Binder design against a DksA C4-type domain-containing protein

The target is a bacterial DksA C4-type domain-containing protein.

Target sequence: MPTPMSQWRARLESQRQEIQARIDKIRRDEQQETARGETDTAHEWENADVRDDLLAVAGRELRQVDAALQQIDLGTYGLCEVCEEPIAEKRLDALPFATRCIECAD

Starting minibinder sequence: SPDEALLAVLRVQIRPLVREGIERGKPIEGAKAAKALIDRTPGLSPEAREEILAFLAEASIELARQHEERKRRAQ

Computed backbone of the complex, before any changes:
Amino acid sequence: MPTPMSQWRARLESQRQEIQARIDKIRRDEQQETARGETDTAHEWENADVRDDLLAVAGRELRQVDAALQQIDLGTYGLCEVCEEPIAEKRLDALPFATRCIECAD
Amino acid sequence: SPDEALLAVLRVQIRPLVREGIERGKPIEGAKAAKALIDRTPGLSPEAREEILAFLAEASIELARQHEERKRRAQ
Repeated sequence: MPTPMSQWRARLESQRQEIQARIDKIRRDEQQETARGETDTAHEWENADVRDDLLAVAGRELRQVDAALQQIDLGTYGLCEVCEEPIAEKRLDALPFATRCIECAD
Repeated sequence: SPDEALLAVLRVQIRPLVREGIERGKPIEGAKAAKALIDRTPGLSPEAREEILAFLAEASIELARQHEERKRRAQ
């Protein structure tokens, strides 16, 4: 039984909310650290590097989720944006925000 | 209701547009043609628009998968 589009949308919206909450928490933690003057130690500089990496990953995921939601709104969700072939349902089950098939994915 | 009449007409018109795009190897162009039809249909409530866009997306992937299956069996 194919998954209804409303279920794909709900999963993507839930993932978007979770990713955004993660970004918000990272930024709140950074703000608290800066306000307390805790940015001057080597340990705190290593934390900032990790924080920047986590923000970059989450930001990329957020953009992918938004692109997938746009595909639903355009009527193209489930079609690879590069080759236009259908994306396997098992791939979408594992990665609902995938906009490229396995062969076109980086 | 007026929404049900519009939805019925749109469903009948959308599937051939999607199918023709797929048969030409251009499924995204087919979906865009169907989306344009939806966009120029006046009187759609937001709920009806969401419903017909979901129908379009489901038709696009289902028809593309069926076409790929037929191509594979013809090989």

All structures and binding effects described here come from computation, and none has been measured.

The first design replaces A with P at position 57, in the binder's third helix, and ranks worse than the starting sequence. A57 lies against target M5 and G75, but with proline the model cannot place the binder reliably. Proline lacks a backbone NH for hydrogen bonding, so it may distort the helix where it meets the target.

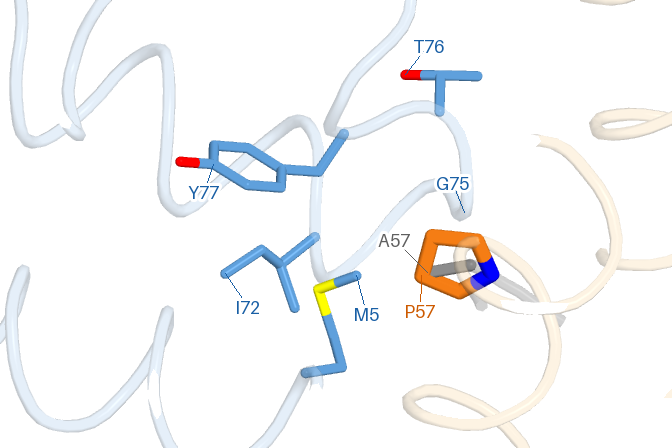
A to P at position 57 near target M5, I72 and G75, with the old side chain gray, the new one orange and target residues blue. Dashes in these pictures mark polar contacts in a single prediction; the description keeps to bonds found in a majority of the models.

Replacing E with S at position 50, in the same helix, gives a design that is predicted to bind more tightly. E50 only grazes target R9, and S50 has no lasting contact with the target, so the contacts do not explain the gain. This design becomes the running best, and S50 is carried forward.

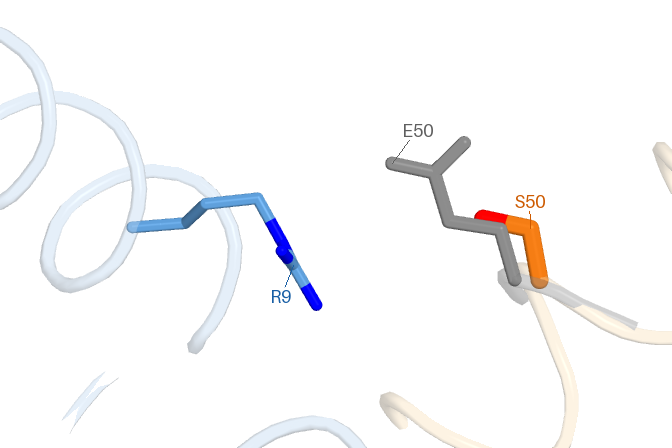
E to S at position 50, with target R9.

The next design pairs L to F at position 53 with L to F at position 56. It ranks far worse. In the running best, L53 brushes target I72 and D73 while L56 rests on target G75; the variant has no dependable binding position. Two rigid rings may crowd this stretch of the third helix, though neither can be blamed individually.

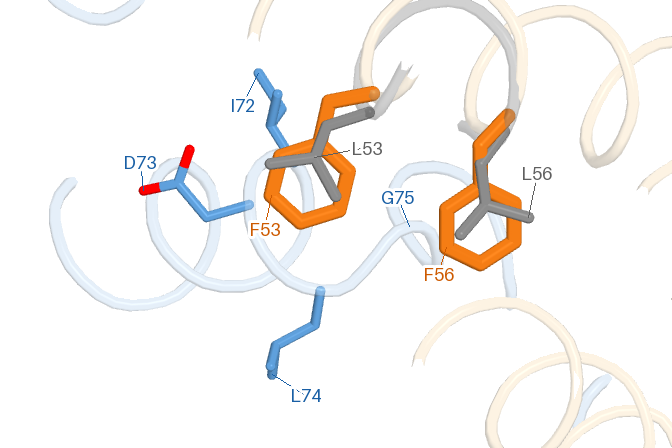
L to F at positions 53 and 56, laid onto the earlier pose beside target I72, D73, L74 and G75.

With E to D at position 58, the binder is expected to be a weaker one. Both residues touch target M5 and hydrogen bond to its backbone, and binder I61 even gains a contact with target P86. The contacts leave the decline unexplained, although aspartate is shorter and generally less favorable in a helix.

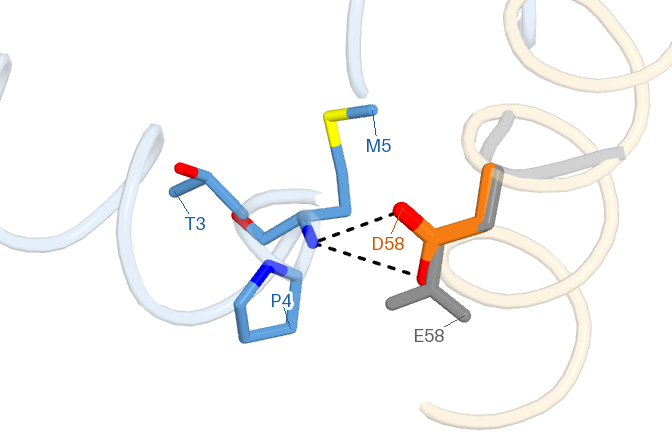
E to D at position 58, with target T3, P4 and M5.

A to D at position 57 makes the design far less likely to bind, by the model. The alanine's fit against target M5 and G75 gives way to an uncertain placement. A carboxylate is probably costly to bury against a methionine side chain and a glycine backbone.

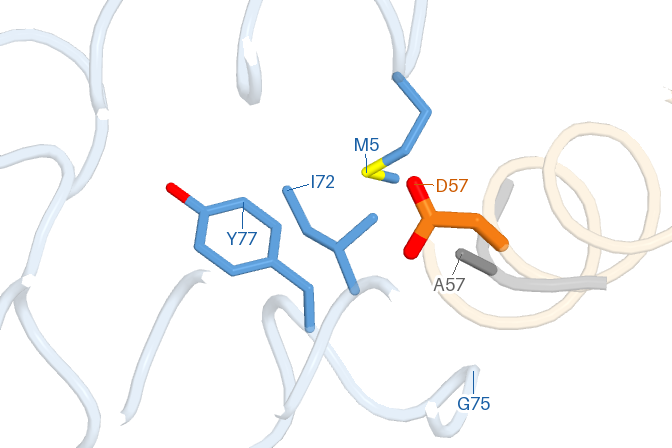
A to D at position 57, laid onto the earlier pose near target M5, I72, G75 and Y77.

Combining A to V at position 31 with A to R at position 57 yields a design that ranks far worse. Binder A31, in the second helix, skims target L74, G75 and T76, and A57 also faces G75. With both enlarged, no convincing complex emerges. Crowding around that glycine is plausible, but the two effects cannot be separated.

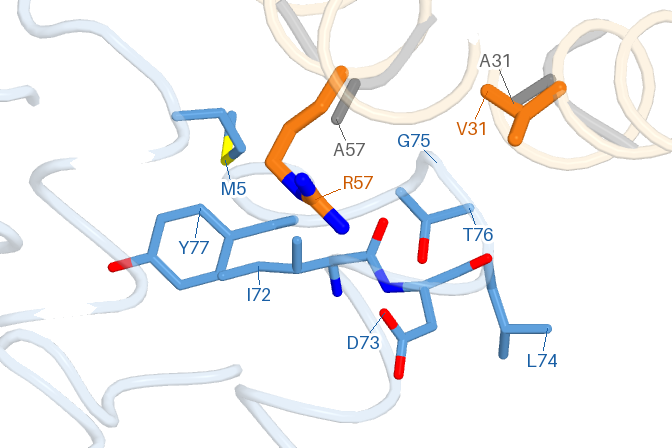
A to V at position 31 and A to R at position 57, laid onto the earlier pose near target M5 and I72 through Y77.

A design with E to Y at position 58 is predicted to bind far more weakly. Where glutamate hydrogen bonds to the backbone of target M5, tyrosine leaves the binder without a reliable position. The ring may be unable to reproduce that arrangement near the target's N-terminus.

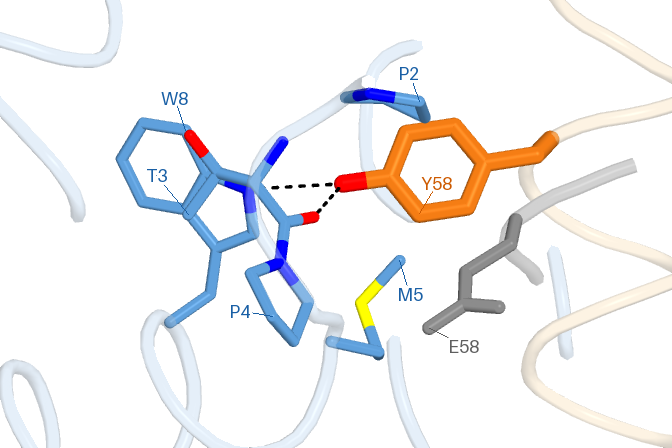
E to Y at position 58, with target P2, T3, P4, M5 and W8.

E to S at position 58 ranks far worse than the running best. The model again cannot settle on a complex, and serine may be too short to make glutamate's contacts with target M5. Taken together, the three replacements suggest that both reach and an acidic end group matter in this pose.

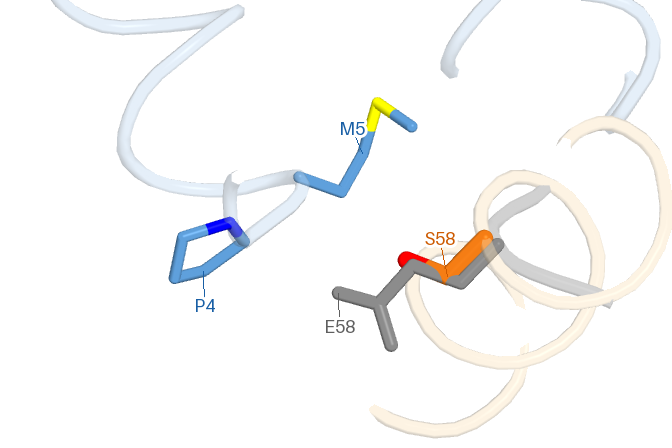
E to S at position 58, with target P4 and M5.

After replacing S with Y at position 60, the design is expected to be a far weaker binder. S60, in the third helix, hydrogen bonds to the backbone of target G75, whereas the tyrosine variant has no trustworthy fit. Its hydroxyl sits at the far end of a large ring, which probably prevents the close approach that serine allows.

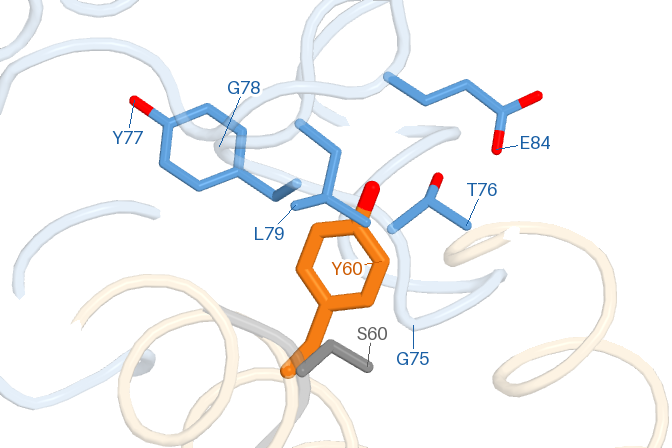
S to Y at position 60, laid onto the earlier pose beside target G75 through L79 and E84.

The design with I to Q at position 61 ranks better. I61 touches target G78, while Q61 touches target G75 and the whole binder shifts. Binder K26 now meets target E84, and binder A31 settles against target L74. Meanwhile, binder L56 loses its packing on G75, binder A57 loses its packing on M5 and G75, and binder E29 comes near the like-charged E84. The gain may reflect this new seating more than glutamine itself. This is the new running best, with S50 and Q61.

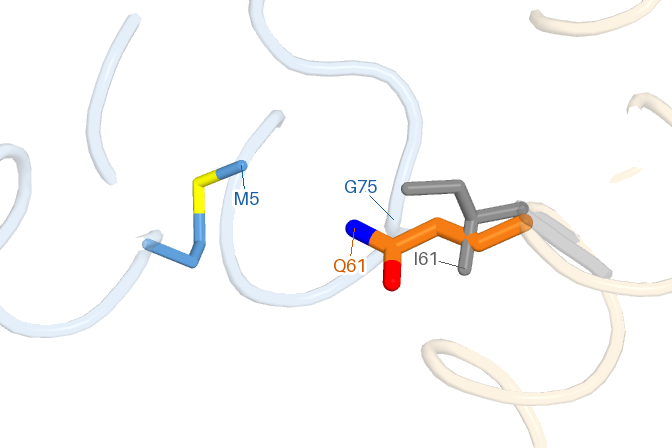
I to Q at position 61 near target M5 and G75, with the old binder laid onto the new pose.

K to M at position 26, in the loop before the binder's second helix, leaves the design less likely to bind, by the model. Lysine lies along target E84, but methionine hardly reaches it. Losing a positive charge beside this acidic residue may add to the cost, although no salt bridge is seen there.

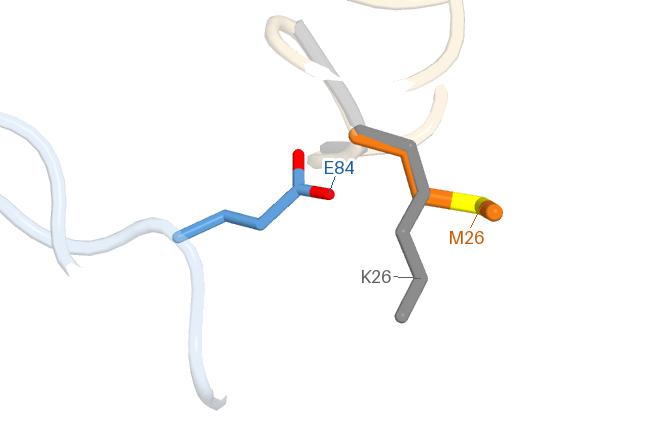
K to M at position 26, with target E84.

Replacing A with S at position 57 leaves the ranking about the same. In the shifted pose, A57 only brushes target I72 through G75. Serine adds a hydrogen bond to the backbone of I72, and binder K32 gains contact with target L74. A small polar group seems to fit, with its bond perhaps just repaying the loss of water. The running best keeps A57.

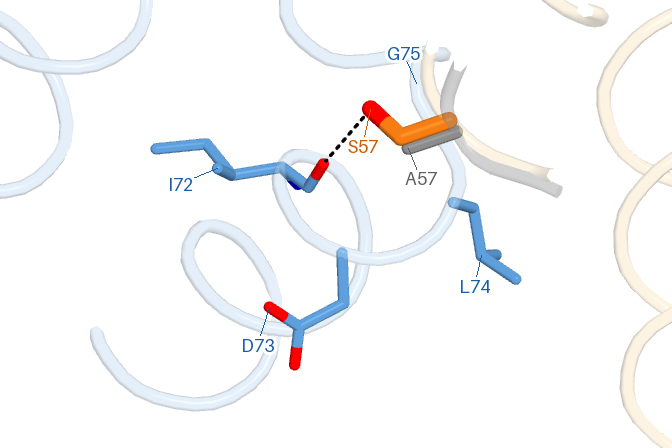
A to S at position 57, with target I72, D73, L74 and G75.

Another design carries P to Y at position 27 and K to Y at position 35, and is predicted to bind far more weakly. Both sites are in the second helix, where P27 sits against target L79 and E84 and K35 against target L74. The model finds no clear placement for the variant. Either ring could disturb this packing, and the pair does not show which.

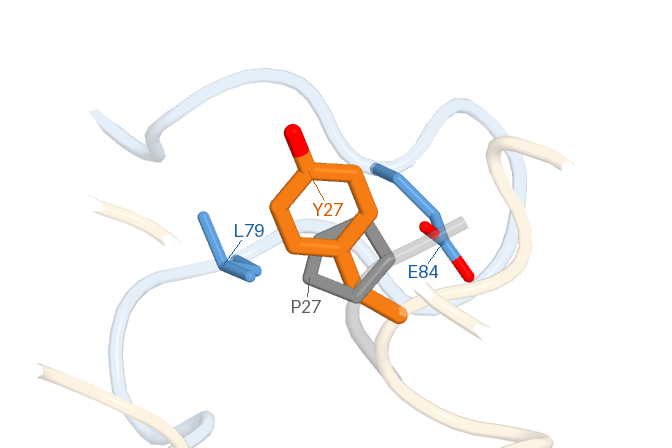
P to Y at position 27, with target L79 and E84.

With A to V at position 57, the design ranks worse. Valine presses on target D73 and G75, which alanine only grazes, and binder K32 again picks up target L74. The extra contact does not pay off, perhaps because a branched side chain is awkward in a helix so close to the target backbone.

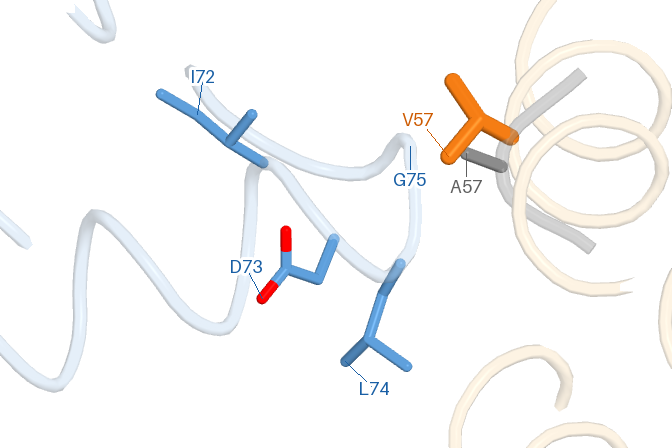
A to V at position 57, with target I72, D73, L74 and G75.

Q to L at position 61 together with A to I at position 64 gives what is expected to be a stronger binder. L61 only skims target M5 and G75, giving up Q61's firmer contact with G75. A64 has no lasting target contact, but I64 packs against target T76 and L79. Elsewhere, binder E29 gains a backbone hydrogen bond to target E84, binder K32 meets target L74, and binder E68 meets target P86. Covering T76 and L79 with a hydrophobic side chain is a plausible benefit, but neither replacement is tested alone. Both join S50 in the running best.

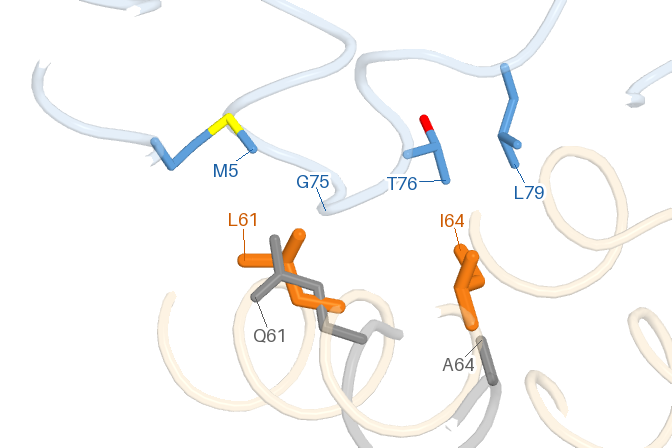
Q to L at position 61 and A to I at position 64, with target M5, G75, T76 and L79.

The design replacing I with N at position 28, in the second helix, ranks far worse. I28 packs on target T76, L79 and E84 and makes a backbone hydrogen bond to E84. Asparagine keeps the E84 contacts and hydrogen bonds to T76, but the packing on T76 and L79 disappears, as does binder E29's backbone bond. The new polar bond apparently cannot make up for the lost hydrophobic cover.

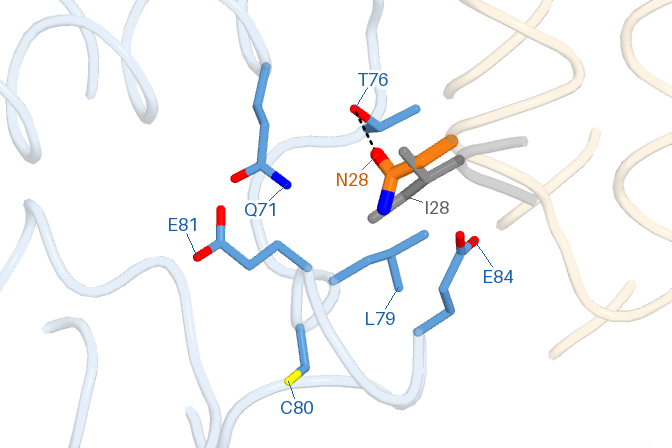
I to N at position 28, with target Q71, T76, L79, C80, E81 and E84.

The best design overall carries E to S at position 50, I to L at position 61 and A to I at position 64. It ranks far better than the start, and the model is confident in its interface.

Final sequence: SPDEALLAVLRVQIRPLVREGIERGKPIEGAKAAKALIDRTPGLSPEARSEILAFLAEASLELIRQHEERKRRAQ

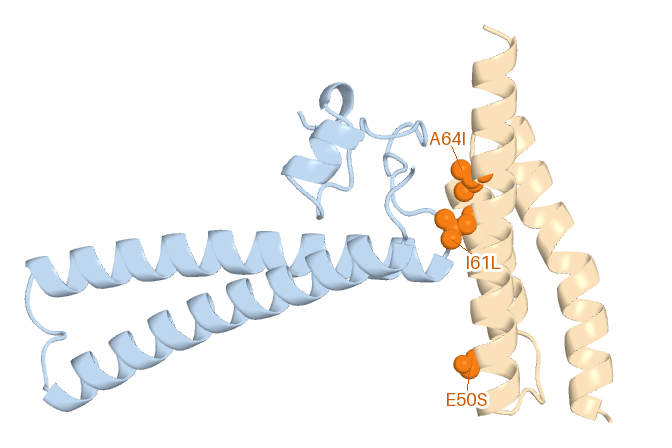
The final complex, with the target pale blue, the binder pale orange and side chains that differ from the start as orange spheres.

The predictions favor a binder that covers target T76 and L79 with hydrophobic side chains. I28 has the clearest support, with P27 and I64 contributing contacts to the same patch. Next to it, target E84 takes backbone hydrogen bonds from binder I28 and E29 and is better served by lysine than methionine at position 26. Binder K32 and K35 lie against target L74, while at the other edge binder E68 touches target P86 and binder K71 forms a salt bridge with target E85.

Near target L74 and G75, the predictions favor small residues: serine at position 60, which hydrogen bonds to the backbone of L74, and alanine or serine at 57. They also favor serine over glutamate at 50, and glutamate at 58, although the latter is tested only before the pose shifts and is not among the final contacts. They disfavor proline, aspartate or valine at 57, asparagine at 28, and every aromatic replacement tried, some of them only in pairs.